User: The target is an HTH crp-type domain-containing protein from Bacteroidales.

Target sequence: METRGIITIEGKAVVLPDAEVWMTTGEIASLFYVRGVTVEATIRKLRKDGIADGGSCRRIQLQEAKGYTEIYGMETVIALSFRFDTGQAALFRKWLARTVAHSKKEPTVLFLHHPHGAYC

Starting minibinder: SRRQRVAALEAIKNLMLSPRASRRELENRKEFSEENGIPPEIYESGDRERLREAMRELFRRSLEEFDKENQ

Computed backbone of the complex, before any changes:
């Protein structure tokens, strides 16, 4: 079957695989240092809030399961990171801000008031 | 990869523009905005169009820089 991407944190560095990210609730729990049941409950809350859509969730057949197991894409993983207060979730959010979104060079060109920087 | 970066940026944009969030999630969104230099006037105003504009420009610059590094 196709190899799926699983995000990990090694030391303090987020490791983003080349493969398209699809993670089980257990894999997400390991990433963020939360319990699997907490991940499941939080996903249900995301669905109620309309944040996670059906396109961010797929089903696969795992070796030991008779039925299908749900796997979740990048959108869900990112949304979950904003709902957890663990140190791992905070590391992930900082990585998103500083490595993925990266905007520190010219924030004042777009906005009159920078939250930090020139005022200090 | 560039494709993964684009997917991640789009996911962040959709999340930040979502109308419903817990107090904890709003605080984390605020911290993210501050790390990226988005002024409080934009993310605290409730003006989603200004926030979407800011996010779009932020991500355009991020991808532009990424493309330069990979030449």
């Amino acid at each position: 079957m196709e190899t799926r991407g699983i995000i990990t944190i090694e030391g303090k560095a987020v490791v983003l695989p080349d493969a398209e990210v699809w993670m089980t609730t257990g894999e997400i729990a390991s990433l963020f240092y939360v319990r699997g049941v907490t991940v499941e409950a939080t996903i249900r809350k995301l669905r109620k809030d309309g944040i996670a859509d059906g396109g961010s969730c797929r089903r696969i057949q795992l070796q030991e399961a008779k039925g299908y197991t749900e796997i979740y894409g990048m959108e869900t993983v990112i949304a979950l990171s904003f709902r957890f207060d663990t140190g791992q979730a905070a590391l992930f959010r900082k990585w998103l801000a500083r490595t993925v979104a990266h905007s520190k060079k010219e924030p004042t060109v777009l906005f009159l008031h920078h939250p930090h920087g020139a005022y200090c | 990869s560039r494709r993964q970066r684009v997917a991640a940026l789009e996911a962040i944009k959709n999340l930040m523009l979502s109308p419903r969030a817990s107090r904890r999630e709003l605080e984390n969104r605020k911290e993210f905005s501050e790390e990226n230099g988005i002024p409080p006037e934009i993310y605290e105003s409730g003006d989603r169009e200004r926030l979407r504009e800011a996010m779009r420009e932020l991500f355009r610059r991020s991808l532009e820089e990424f493309d330069k590094e990979n030449q």

Reply: All structures and binding outcomes here are computed predictions, not measurements.

User: Round 1 is A8V/N36D/E65L. Binder Ala8 grazes target Met74, Ile78 and Val100, Asn36 hydrogen-bonds to target Ser103, and Glu65 salt-bridges target Lys105. What outcome would you anticipate?

Reply: A predicted decline. Val8 settles against target Met74 and Ile78, but the Ser103 bonds and the salt bridge disappear, perhaps outweighing that packing.

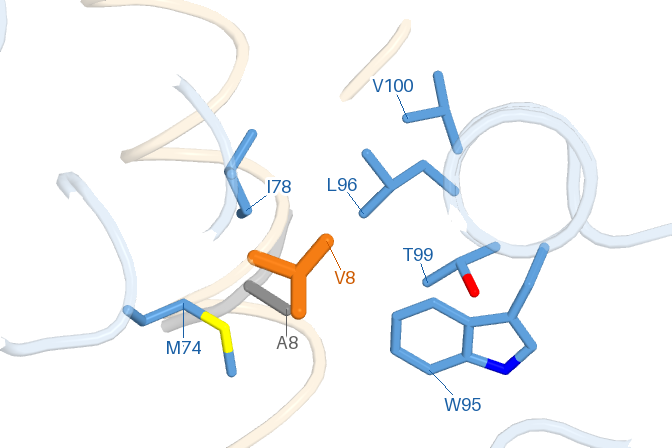
A8V near target Met74, Ile78 and Val100, with the old side chain gray, the new orange and target residues blue. Dashes in these pictures mark polar contacts in a single prediction; only those that persist from model to model count as bonds in the text.

User: Binder Gln4 bonds to the target's Pro17–Ala19 backbone, Arg20 meets target Asp49, and Gly37 brushes target Pro107. Does Q4H/R20K/G37I hold on any differently?

Reply: Not really, as modelled, so the start stays. His4 trades a bond to target Asp18 for contact with Met74, while Lys20 preserves the charge beside Asp49.

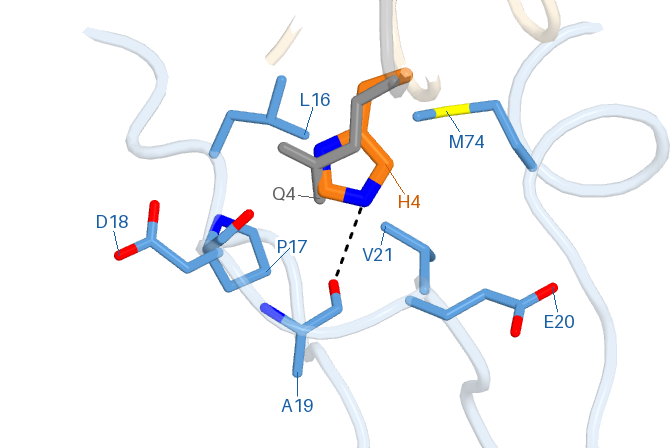
Q4H beside target Leu16–Val21 and Met74.

User: In helix 4, Glu65 touches target His102 and Lys105. Does E65R strengthen, weaken or preserve binding?

Reply: Preserves it, by this prediction, and it is not adopted. Arg65 rests against target Ser103, suggesting the Lys105 salt bridge is dispensable.

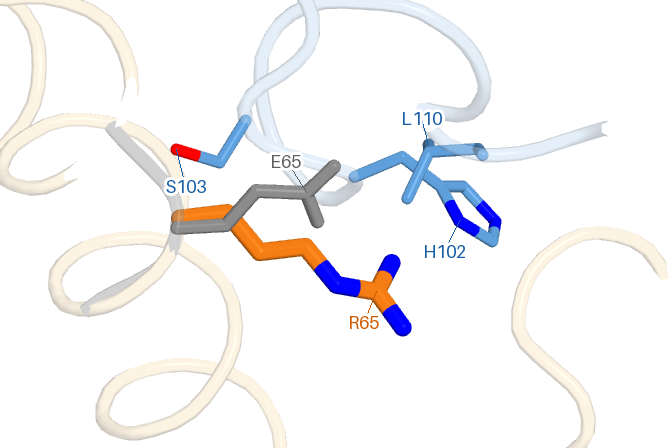
E65R near target His102 and Ser103, with the old binder laid onto the new pose.

User: In helix 1, Arg5 bonds to the backbone of target Thr99 and Val100. Can R5G out-bind the running best?

Reply: No, it is predicted to fall short, and no reliable bound arrangement emerges. Glycine removes the bonding side chain and may loosen the helix.

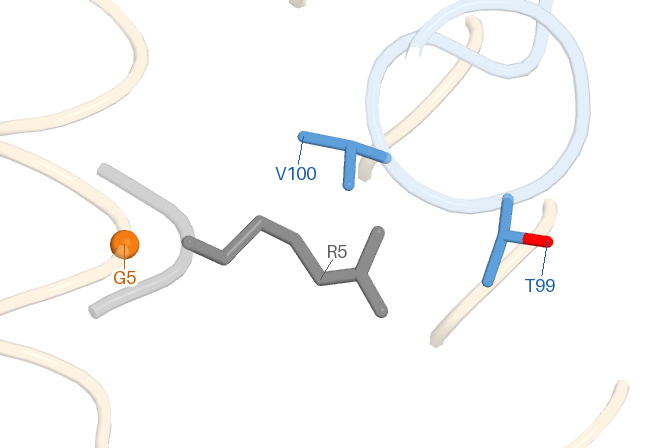
R5G laid onto the earlier pose, beside target Thr99 and Val100.

User: Binder Asn36 bonds to target Ser103, while Ile38 and Glu57 lack steady contacts. Does N36H/I38Y/E57F give the target a stronger partner?

Reply: No, a weaker one is expected. His36 contacts target Ala101 and holds Ser103 through its backbone, but the side-chain bond is gone, a possible cost. Neither Tyr38 nor Phe57 engages the target.

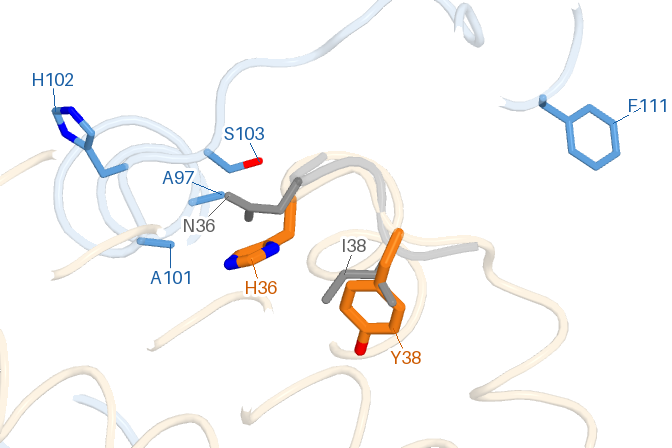
N36H and I38Y near target Ala101, Ser103 and Phe111.

User: Binder loop residue Ser18 lies against target Ile51; Glu34 and Phe66 have no steady partners. What would you anticipate from S18N/E34R/F66Y?

Reply: A predicted improvement, and all three carry forward. Asn18's longer amide reaches the backbone of target Asp49, and binder Met16 now meets target Phe82. Arg34 and Tyr66 stay unengaged, so Asn18 is a plausible but unproven cause.

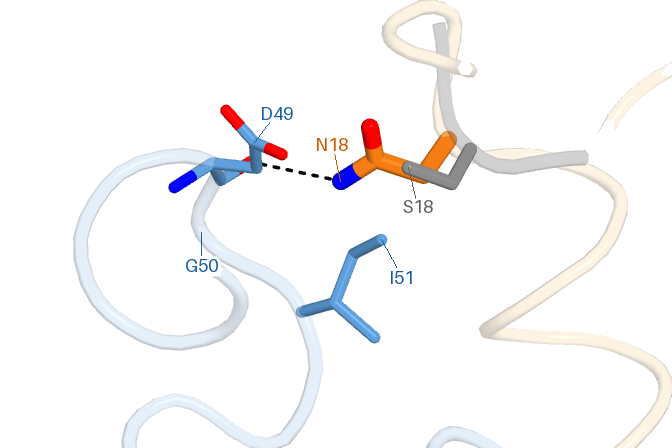
S18N beside target Asp49, Gly50 and Ile51.

User: Binder Asn14 grazes target Glu75, Asn18 bonds to target Asp49, and Glu35 salt-bridges target Arg98. Does N14G/N18V/E35L hold on differently?

Reply: Yes, its predicted hold is far weaker. Val18 and Leu35 still touch target Ile51 and Ala97, but cannot supply the hydrogen bond or salt bridge. Gly14 may also destabilize helix 1.

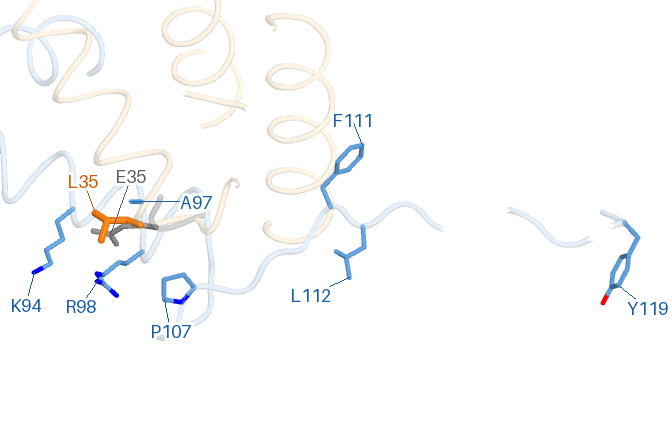
E35L near target Lys94, Ala97 and Arg98.

User: Binder Asn28 bonds to target Phe82 and Arg93, Ser62 bonds to target Ala101, and Arg34 is unengaged. What is your estimate for N28W/R34Q/S62W?

Reply: It greatly weakens predicted binding. Trp28 spreads onto target Leu96 and Ala97, the binder shifts, and its Met16 contact and Asn18 bond vanish. Either tryptophan may be too bulky.

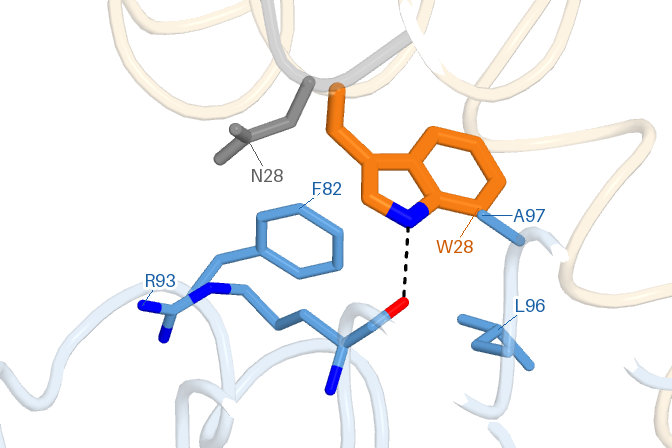
N28W among target Phe82, Arg93, Leu96 and Ala97, with the old binder laid onto the new pose.

User: In helix 2, Glu35 touches target Ala97 and pairs with Arg98. Can E35D out-bind the running best?

Reply: No, the prediction is a tie, so Glu35 stays. The shorter Asp35 pairs with target Lys94 instead, suggesting that either basic neighbor serves.

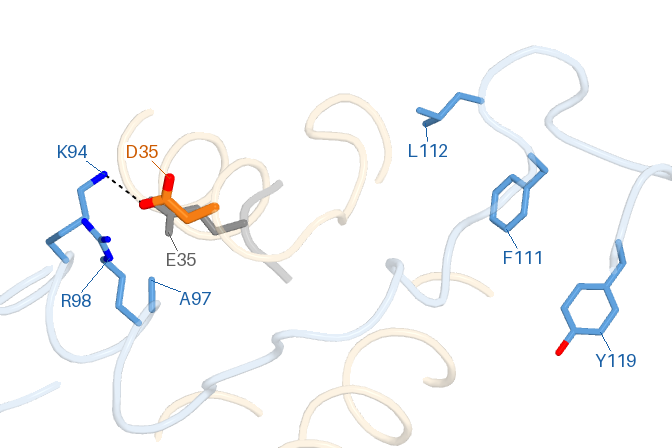
E35D near target Lys94, Ala97 and Arg98.

User: In helix 1, Arg3 has no steady partner and Met16 leans on target Phe82. Does R3N/M16R make a stronger partner?

Reply: No, a far weaker one is predicted, with no dependable placement. A charge against the target's Phe82 ring is a likely problem, though R3N may contribute.

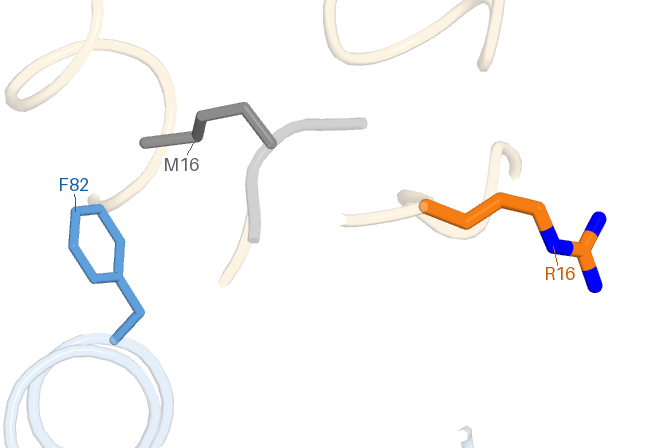
M16R laid onto the earlier pose, beside target Phe82.

User: Binder Ala11 sits against target Glu75 and Ile78, and Glu65 against target His102. What would you anticipate from A11G/E65R?

Reply: A computed improvement, and both are kept. Arg65 bonds to the backbone of target His102. Gly11 makes little contact, but binder Ala8 and Ile12 gain packing against target Met74 and Ile78. Since E65R alone tied earlier, glycine may help by letting helix 1 settle closer, though it is not tested separately.

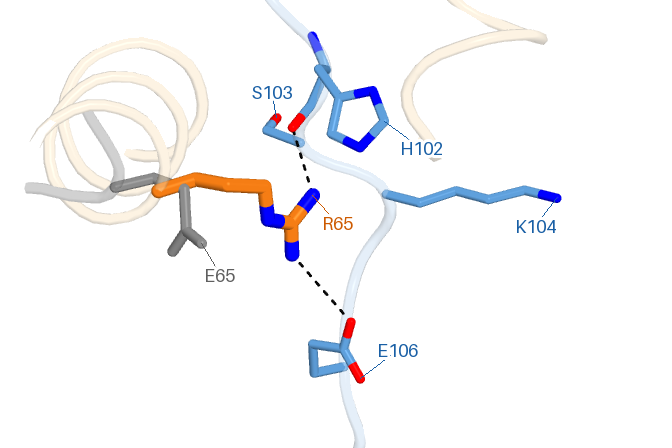
E65R near target His102, Ser103 and Lys104.

User: Binder Gln4 touches target Leu16 and bonds to the Pro17–Ala19 backbone. Does Q4N change the hold?

Reply: Yes, it is predicted to hold on better and becomes the running best. Asn4 exchanges the bond to target Asp18 for one to Val21 and touches Met74. The shorter amide seems to draw the helix tip inward, as binder Ser1 and Arg3 now reach target Asp18 and Glu20.

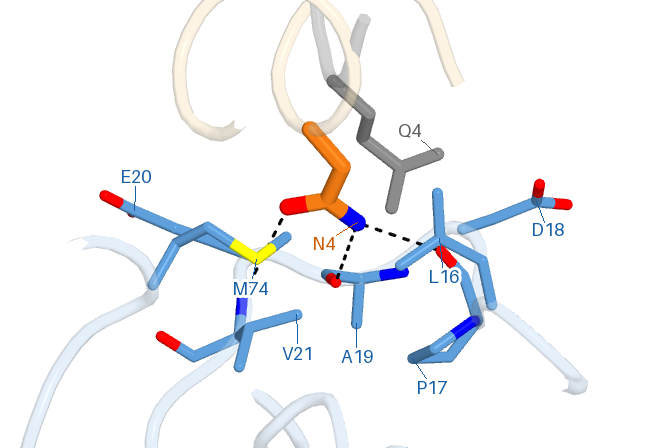
Q4N beside target Leu16–Val21 and Met74.

User: Binder Asn4 grips that target loop, while Glu35 pairs with target Lys94 and Arg98. Does N4Q/E35A strengthen, weaken or preserve binding?

Reply: Weakens, by this prediction. Gln4 lacks the bond to target Val21, the binder's Ser1 and Arg3 contacts lapse, and Ala35 cannot form salt bridges. Both substitutions probably contribute.

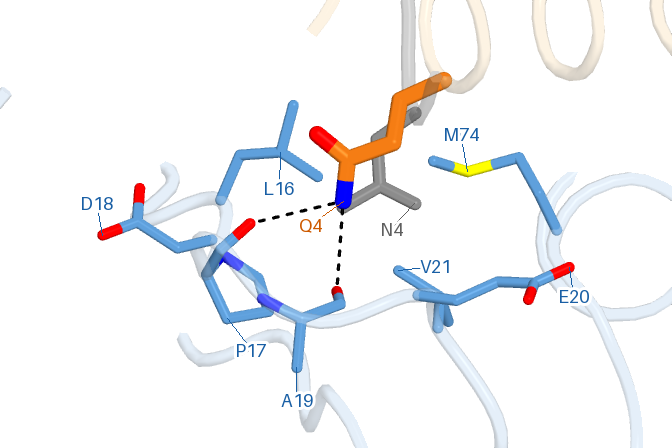
N4Q beside target Leu16–Val21 and Met74.

User: In helix 2, Glu25 salt-bridges target Arg83. Can E25R out-bind the running best?

Reply: No, it falls short as modelled. Arg25 takes over target Asp85 from binder Arg24, and both arginines lie near the target's positive Arg83, so repulsion likely replaces attraction.

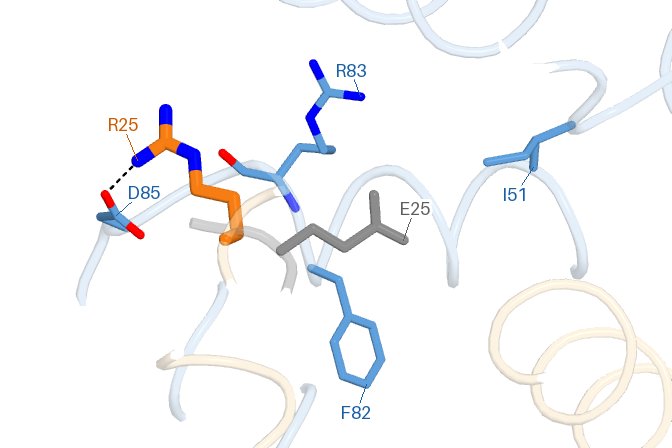
E25R near target Phe82, Arg83 and Asp85.

User: Binder Glu35 bridges target Lys94 and Arg98, while Arg50 in helix 4 is unengaged. Does E35W/R50I give the target a stronger partner?

Reply: No, a much weaker one is expected. Trp35 lies along both basic residues without complementing their charge, a likely cost. Ile50 only skims target Pro115, and binder Ser62 leaves target Ala101.

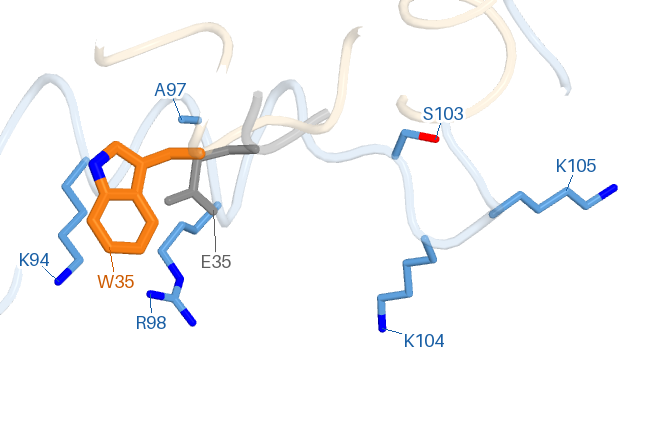
E35W near target Lys94, Ala97 and Arg98.

User: At the end of helix 2, Asn36 bonds to the backbone of target Ala97 and touches Ser103. What would you anticipate from N36P?

Reply: A large predicted decline. Pro36 contacts target Ala101 and Ser103 but cannot donate a hydrogen bond to Ala97. It may also distort the helix, as binder Met16 and Asn28 lose their packing against target Phe82.

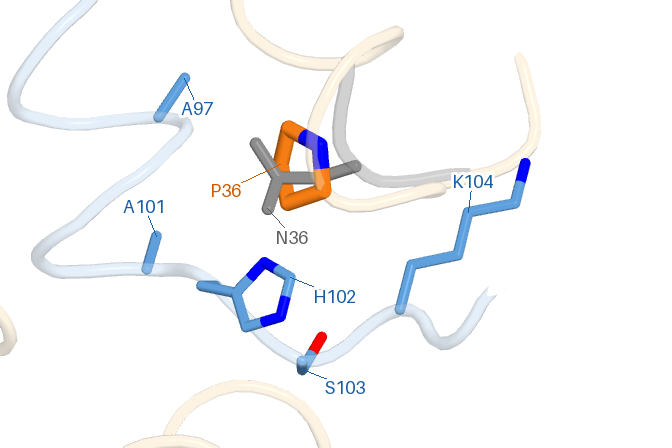
N36P near target Ala97, Ala101 and Ser103.

User: Which design is best overall?

Reply: The one carrying Q4N/A11G/S18N/E34R/E65R/F66Y, predicted to bind far better than the start, with a confidently modelled interface.

Final sequence: SRRNRVAALEGIKNLMLNPRASRRELENRKEFSRENGIPPEIYESGDRERLREAMRELFRRSLERYDKENQ

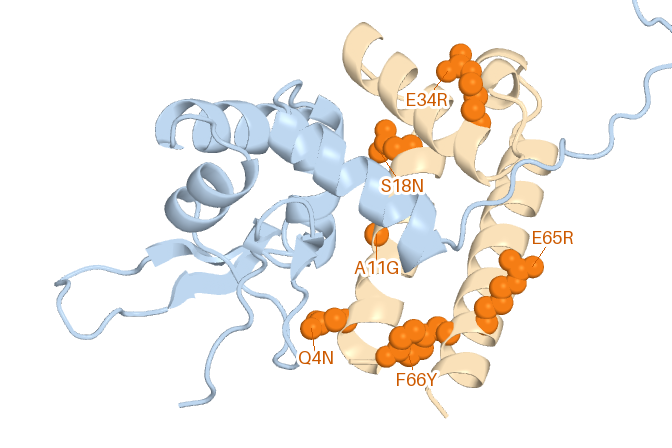
The final complex, with the target pale blue, the binder pale orange and side chains that differ from the start as orange spheres.

User: What does this target want from a binder?

Reply: The predictions favor a nonpolar center, with binder Ile12, Leu15, Met16 and Phe32 covering target Ile78, Phe82 and Leu96, and small residues at binder positions 8 and 11.

Around it, they favor compact hydrogen-bonding side chains facing exposed target backbone: binder Asn4 at the Pro17–Val21 loop, Asn18 at Asp49, Asn28 at Phe82, Asn36 at Ala97 and Ser62 at Ala101. The longer Arg5 reaches target Thr99. Charges do best when complementary, with binder Glu25 facing target Arg83, Arg24 facing target Asp85, and an acid at position 35 facing target Lys94 and Arg98.

They disfavor glycine at binder position 5, arginine at 25 and proline at 36. Less certainly, because these come with other substitutions, they also disfavor arginine at 16, tryptophan at 28 or 62, and nonpolar residues at 18 or 35.